Q: What is the target, and where does the binder sit on it?

A: It is a WbuC-type cupin fold metalloprotein from Piscirickettsia, or possibly one domain of it. The binder, a nanobody, is modelled against a stretch of beta strand and a neighbouring helix. Every structure and change in binding here comes from computation, not experiment.

Q: Here are the sequences, each numbered sequentially, with no antibody numbering scheme.

Target: MNTVIDQDLLYTLSAQAAALPRKRTHLNFHTDSHAQCHRLLIAIEPGSYVRPHYHADHEKDETLLILKGHLGLLYFDKSGTVTDTFILNPNNIIGTTIPHGQLHSVIALTPGTVFFESKAGPYHPPQPHEIAHFAPAENTPEADSYLQALSQLFDNQHLA

Starting nanobody: QVQLQESGGGLVQAGGSLRLSCTTSGFTYGMNQLSWFRQAPGEEREFVGEIRWSGGRTRYADSVKGRFTISRDNAKNTFYLQMNSLKTEDTAVYYCARGSAEYVSRGFKSVYDPWGQGTQVTVSS

Here is the predicted structure of the unmutated complex.
Amino acid sequence: MNTVIDQDLLYTLSAQAAALPRKRTHLNFHTDSHAQCHRLLIAIEPGSYVRPHYHADHEKDETLLILKGHLGLLYFDKSGTVTDTFILNPNNIIGTTIPHGQLHSVIALTPGTVFFESKAGPYHPPQPHEIAHFAPAENTPEADSYLQALSQLFDNQHLA
Amino acid sequence: QVQLQESGGGLVQAGGSLRLSCTTSGFTYGMNQLSWFRQAPGEEREFVGEIRWSGGRTRYADSVKGRFTISRDNAKNTFYLQMNSLKTEDTAVYYCARGSAEYVSRGFKSVYDPWGQGTQVTVSS
């Protein structure tokens, strides 16, 4: 078990994410999906599409801390309107807690984006009502267009 | 629920300065953008400028560029519109509004909700 989070680990995870079709990967610090406290690193690359979703369970607020790169965080209402955006980076907005019930997605704005995530376990597959049906499913041509549109909401940003 | 309230309007002579405030309640960290609009009698609302929460990037309508500056004070949950070198044509009711983005067939378009109640600015010659 790797116990140190250092630059070599972050670089390795980013390289692994870049090599995968979905352009993201993770490293779990918890033993399995039944653990009561989930802690993980997520490496995400430009081009990775995370379908908007929320966590209905009142115990599953989600805390993110950016370690490297620039992460675009988006909040949606039930109609699919983007109500809020955040750029997380180590030099400005370093982290946030996403409340349960909040529709959200994340995108990598720069290569080599890695963040830490914590939330309550155990893991349960997403319920149908937790997935945003206003947004296309992953691995569809519509998802590529949608991801490009989401990314354009962050255009003209000064990335430090 | 986010609510917006403008203040600081009033009467000022041409060439003068005025600072408007937009106080937010129900503020959620990461409001996408706050925009200022104005409306003269019998005219449509006109975009004045905006500030994005993330990165603090601003942009302005050509008619006010170089004269108006938008800023924020996170500790007070307040945004400001500093208006310098005022002209009589700047006379209007000024509104602040939260901007959000609605997905349409060609991408996202800006929508504004909520709006403040407005504050009157009158520039006399």

With that design as the baseline, is binding gained or reduced with Y29F in CDR1?

A: Neither; predicted binding is about the same, so the baseline stays. The binder's Tyr29 only grazes the target's Phe86, and phenylalanine makes no lasting contact. The hydroxyl seems to contribute little here.

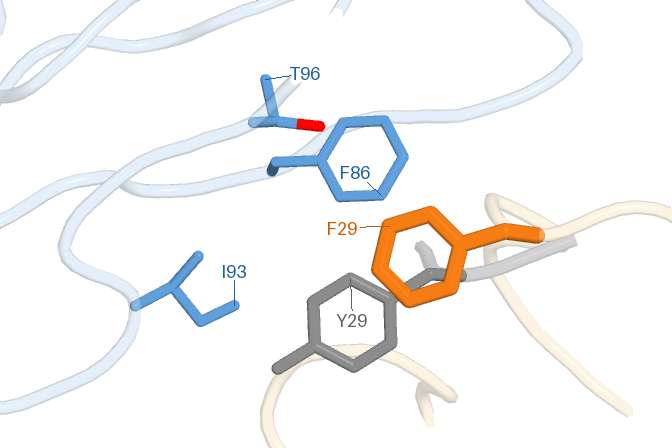
Y29F near the target's Phe86, Ile93 and Thr96, with the old side chain gray, the new one orange and target residues blue. Here and below, any dashes link polar atoms that lie close in one sampled model; only those that persist from model to model count as bonds in the text.

Q: Would you keep or drop the E102G variant, in CDR3?

A: Drop it; predicted binding suffers. Glutamate and glycine both just brush the target's Thr81, so the contacts don't explain the loss. Glycine may make the loop too flexible.

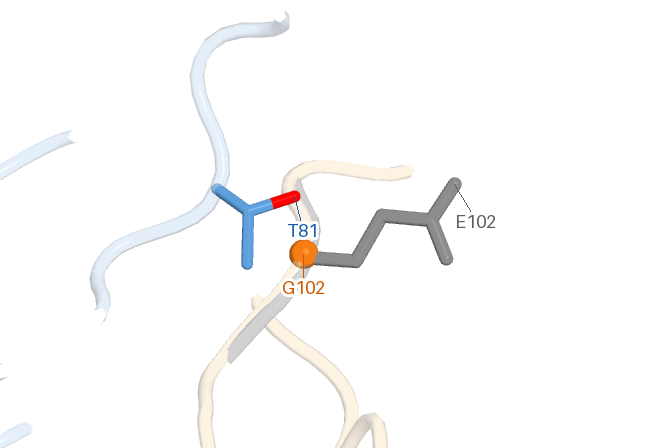
E102G beside the target's Thr81.

Q: Could M31I in CDR1 cost the binder some of its grip?

A: No, the modelled grip stays much as before, and the baseline is unchanged. The binder's Met31 skims the target's Asp84, while isoleucine has no steady partner. Elsewhere, the binder's Tyr29 and Trp53 settle against the target's Pro99 and Phe86, respectively, and its Asn32 hydrogen-bonds to the target's Thr85 backbone, all without a net benefit.

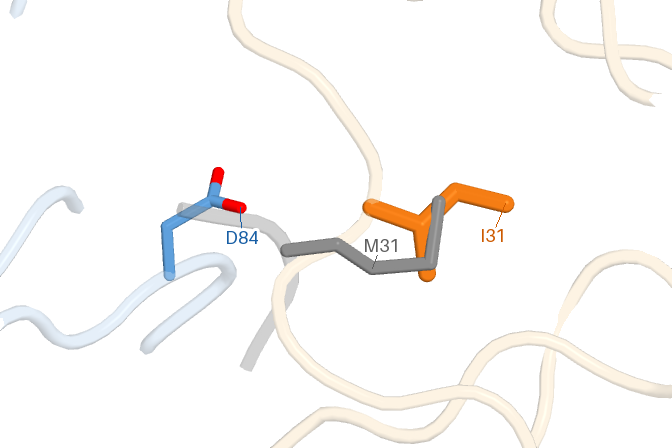
M31I beside the target's Asp84.

Q: Assuming the W53T variant were built, would it beat the baseline?

A: Probably not; they are predicted to be even, so tryptophan stays. The binder's Trp53, in CDR2, has no consistent contact, and threonine scarcely reaches the target's Ile93. The large ring appears to do little for this interface.

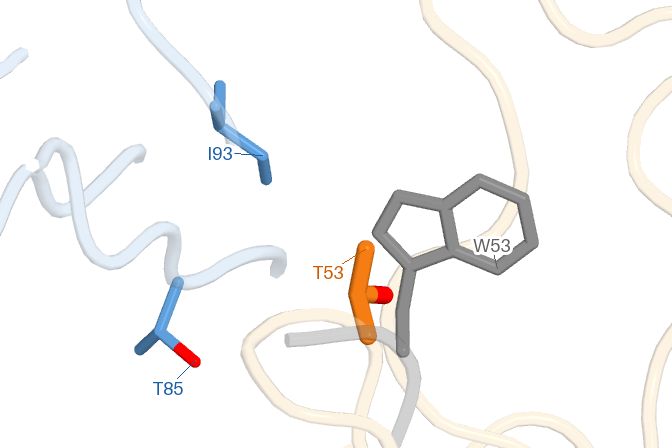
W53T near the target's Thr85 and Ile93.

Q: Is binding gained or reduced with S100K in CDR3?

A: Gained, by prediction, and this variant becomes the baseline. Serine makes only glancing contact with the target's Thr81, Val82 and Thr83, whereas lysine lies against both threonines, probably because its long hydrocarbon stem can reach along the strand. The binder's Arg98 also gains a salt bridge with the target's Asp84, and its Asn32 a hydrogen bond to the target's Thr85 backbone.

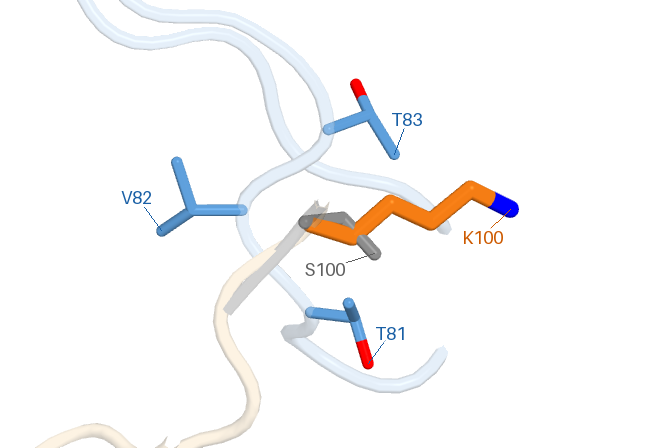
S100K alongside the target's Thr81, Val82 and Thr83.

Q: Would you keep or drop F108R, also in CDR3?

A: Drop it; predicted binding suffers badly. The binder's Phe108 nestles against the target's Val82 on the strand and Ala149, Leu150 and Leu153 on the helix. With arginine, the binder cannot be placed reliably. The likely reason is that this hydrophobic patch suits an aromatic ring and offers nothing to offset a buried charge.

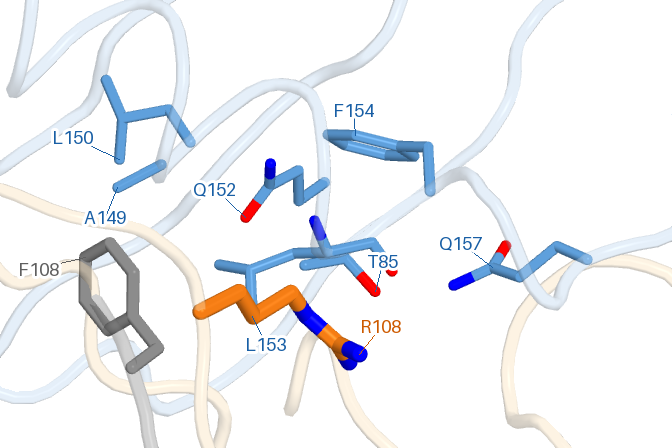
F108R laid onto the baseline pose, near the target's Ala149, Leu150 and Leu153.

Q: Could K100M, A101S and Y103R together cost the binder some grip?

A: Yes, the computed grip loosens sharply, and no convincing binding arrangement emerges. In the baseline, these CDR3 residues span the site: Lys100 meets the target's Thr81 and Thr83, Ala101 its Val82 backbone and Leu153, and Tyr103 its Tyr146 and Ala149. More polar side chains facing the helix may be the trouble, but no single mutation can be blamed. None is kept.

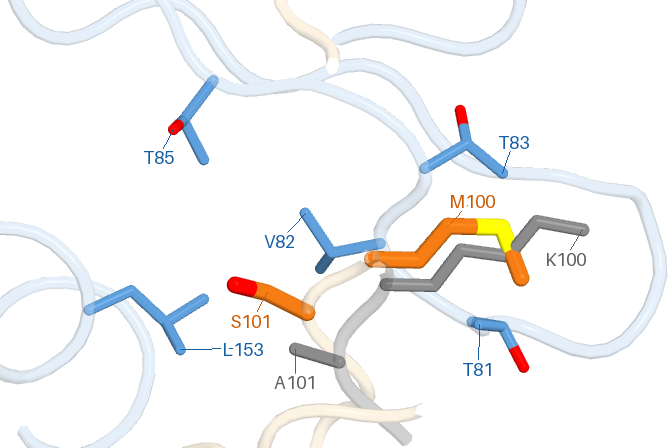
A101S and K100M laid onto the baseline pose, near the target's Thr81, Val82, Thr83 and Leu153.

Q: If a variant with just A101L were built, would it outdo the baseline?

A: Probably not; it is expected to fall short, so alanine stays. Leucine preserves the backbone hydrogen bond with the target's Val82 and the contact with its Leu153, and adds packing against Val82. However, the binder's Asn32 loses its packing and backbone hydrogen bond at the target's Thr85. The extra bulk may nudge CDR1 away from the strand.

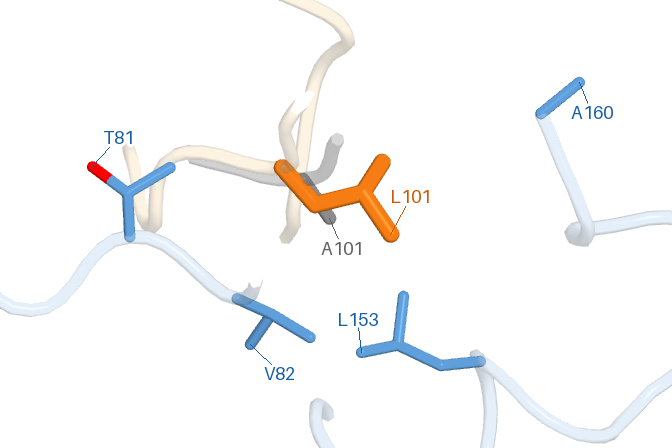
A101L near the target's Thr81, Val82 and Leu153.

Q: Does binding rise or fall with S54A, R57G and K100E combined?

A: It is predicted to fall steeply, leaving no trustworthy pose, so the baseline stands. There, Ser54 in CDR2 rests on the target's Ile93, while the binder's Arg57 lies against the target's His158 and hydrogen-bonds to its backbone. The variant trims both side chains and reverses the charge at binder position 100, near the target's Asp84. Repulsion is plausible, but the effects can't be separated.

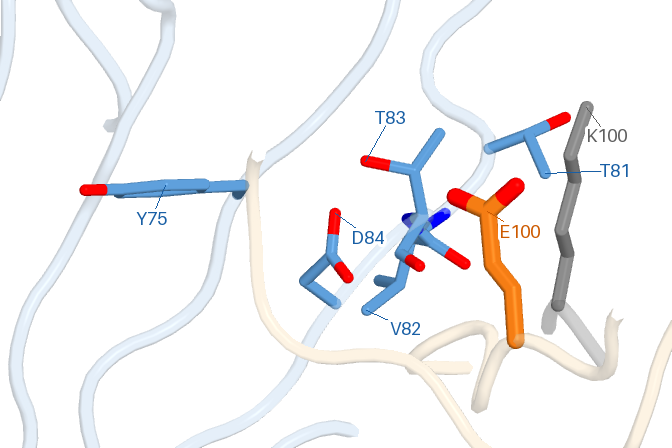
K100E laid onto the baseline pose, near the target's Thr81, Thr83 and Asp84.

Q: Is N32V in CDR1 one to keep or to drop?

A: Keep it as the new baseline; predicted binding improves. Asparagine sits against the target's Asp84 and Thr85 and hydrogen-bonds to the latter. Valine instead meets the target's Val82, and the pose shifts. The binder's Gly30 backbone now hydrogen-bonds to the target's Asp84 and its Ser54 to the target's Thr85, while its Arg52 leans on the target's Leu153. Nonpolar packing and the new seating apparently outweigh the lost bonds.

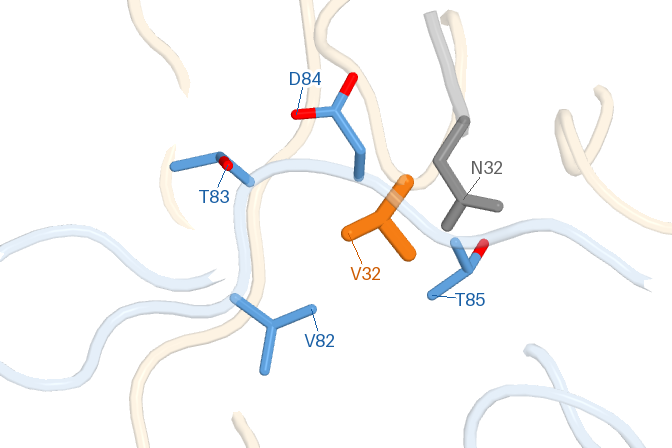
N32V near the target's Val82, Asp84 and Thr85, with the old binder laid onto the new pose.

Q: Could R52W in CDR2 weaken the binder's hold?

A: Yes, the modelled hold loosens, so it is set aside. Arginine hydrogen-bonds to the backbone of the target's Gln152 and Leu153, near the helix end, whereas tryptophan merely grazes the target's Gln157. The binder's Arg57 picks up contact with the target's Asn156, but its Gly30 loses the bond to the target's Asp84. A rigid ring may fit here less well than a flexible, positive chain.

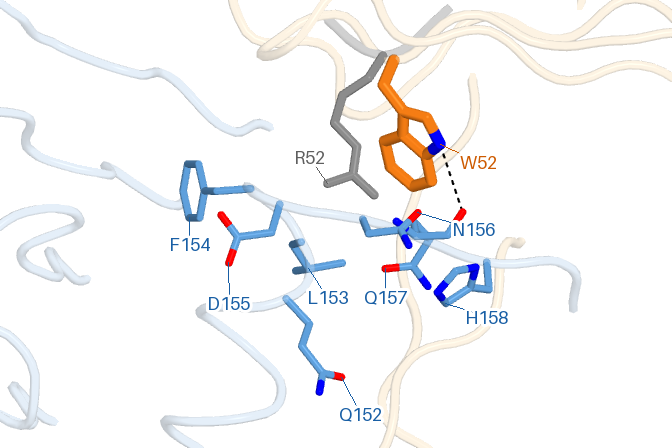
R52W near the target's Gln152, Leu153 and Gln157.

Q: Assuming a variant with R52K, G55T and E102V were built, would it beat the baseline?

A: Most likely, yes, according to the prediction, and it becomes the baseline. The binder's Val102 packs against the target's Thr81, which glutamate hardly touches. In CDR2, Lys52 gives up arginine's hydrogen bonds and only skims the target's Leu153, while Thr55 keeps glycine's faint contact with the target's Ile87 and brushes its Phe154.

The binder's Met31 gains a backbone hydrogen bond to the target's Thr85, while its Ser54 loses a bond there, and its Arg57 forms a salt bridge with the target's Asp155. Valine's packing may help, but the credit belongs to the set.

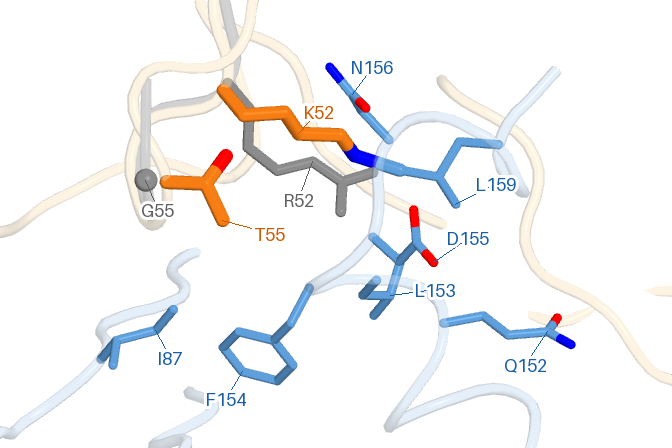
R52K and G55T near the target's Ile87, Leu153, Phe154 and Asp155.

Q: Is binding gained or reduced with R98H in CDR3?

A: Reduced, in the model, so arginine stays. The binder's Arg98 hydrogen-bonds to the target's Thr83 backbone and pairs with its Asp84. Histidine, shorter and mostly neutral, makes neither interaction and hardly reaches Thr83. The bond from the binder's Met31 to the target's Thr85 also goes. Reach and positive charge both seem to matter.

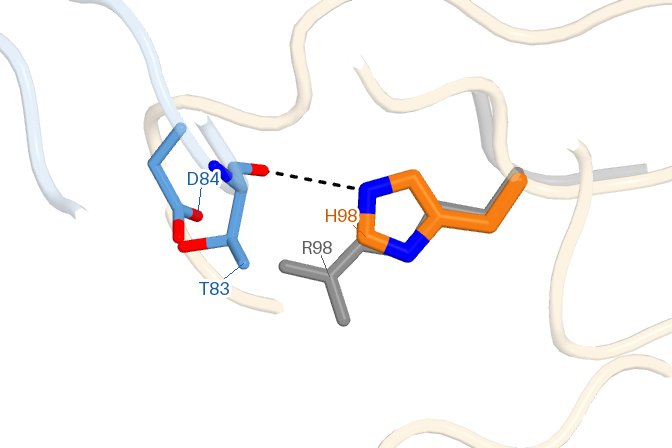
R98H beside the target's Thr83 and Asp84.

Q: Would you keep or drop a variant with V32D, R98K and K100L?

A: Drop it; computed binding suffers. The binder's Lys98 and Leu100 retain their predecessors' contacts, but its Asp32 leaves the target's Val82 and only brushes Thr85. The pose shifts: the binder's Lys52 gains contacts with the target's Thr85 and Gln157, its Met31 loses the backbone bond, and its Ser54 comes off the target's Thr85 and Ile87. A carboxylate beside a hydrophobic patch is a reasonable suspect, though no variant isolates it.

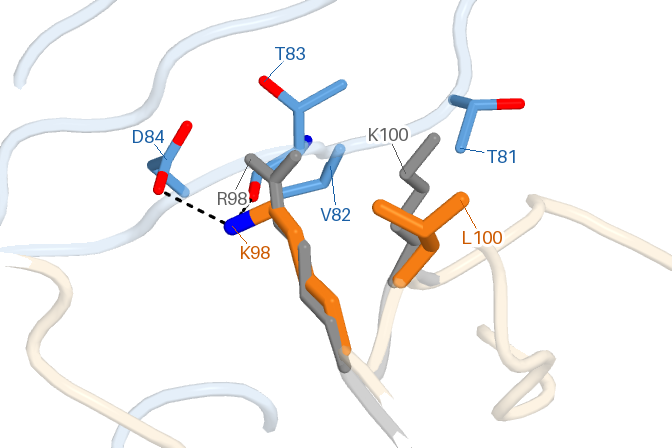
K100L and R98K along the target's strand from Thr81 to Asp84.

Q: Could S54Y in CDR2 cost the binder some grip?

A: Yes, the predicted grip loosens greatly, and serine stays. It fits against the target's Thr85, Phe86, Ile87 and Phe154; tyrosine trades Phe154 for Ile93. Backbone bonding to the target's Thr85 also passes from the binder's Met31 to its Gly30. These modest changes don't explain so large a loss, though the ring may crowd a tight spot.

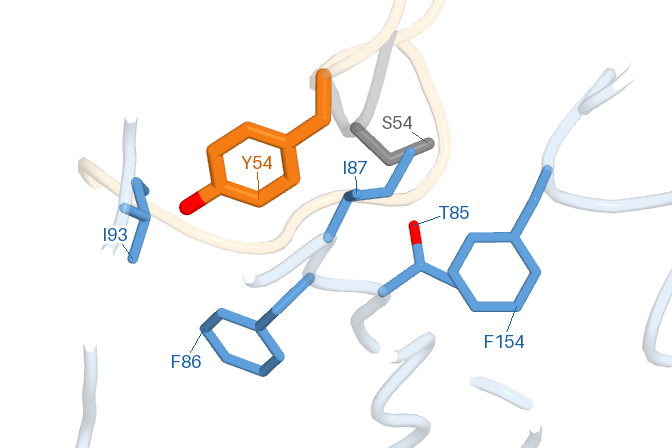
S54Y among the target's Thr85, Phe86, Ile87, Ile93 and Phe154.

Q: Which design comes out best overall?

A: The one carrying N32V, R52K, G55T, S100K and E102V. It is predicted to bind far better than the start, with a confidently modelled interface.

Its sequence: QVQLQESGGGLVQAGGSLRLSCTTSGFTYGMVQLSWFRQAPGEEREFVGEIKWSTGRTRYADSVKGRFTISRDNAKNTFYLQMNSLKTEDTAVYYCARGKAVYVSRGFKSVYDPWGQGTQVTVSS

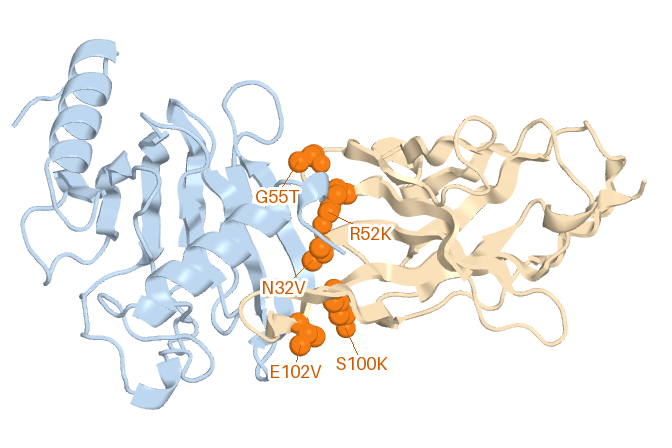
The whole final complex, with the target pale blue, the binder pale orange and side chains that differ from the start as orange spheres.

Q: What does this target want from a binder?

A: The predictions favor nonpolar cover for the target's Val82 and adjoining helix, supplied by the binder's aromatic Phe108 and Tyr103 and compact Val32 and Ala101. Along the strand, they favor a long side chain at binder position 100 against the target's Thr81 and Thr83, and a long, positive one at 98 for its Asp84. The best design also has backbone hydrogen bonds from its Met31 and Ala101, packing from its Tyr29 and Val102, and a salt bridge from its Arg57 to the target's Asp155.

On the binder, the predictions argue for keeping position 54 small, and against arginine at 108, extra bulk at 101, tryptophan at 52, histidine at 98 and glycine at 102. Added contacts alone are a poor guide, since a side chain that touches more of the target can disturb bonds elsewhere.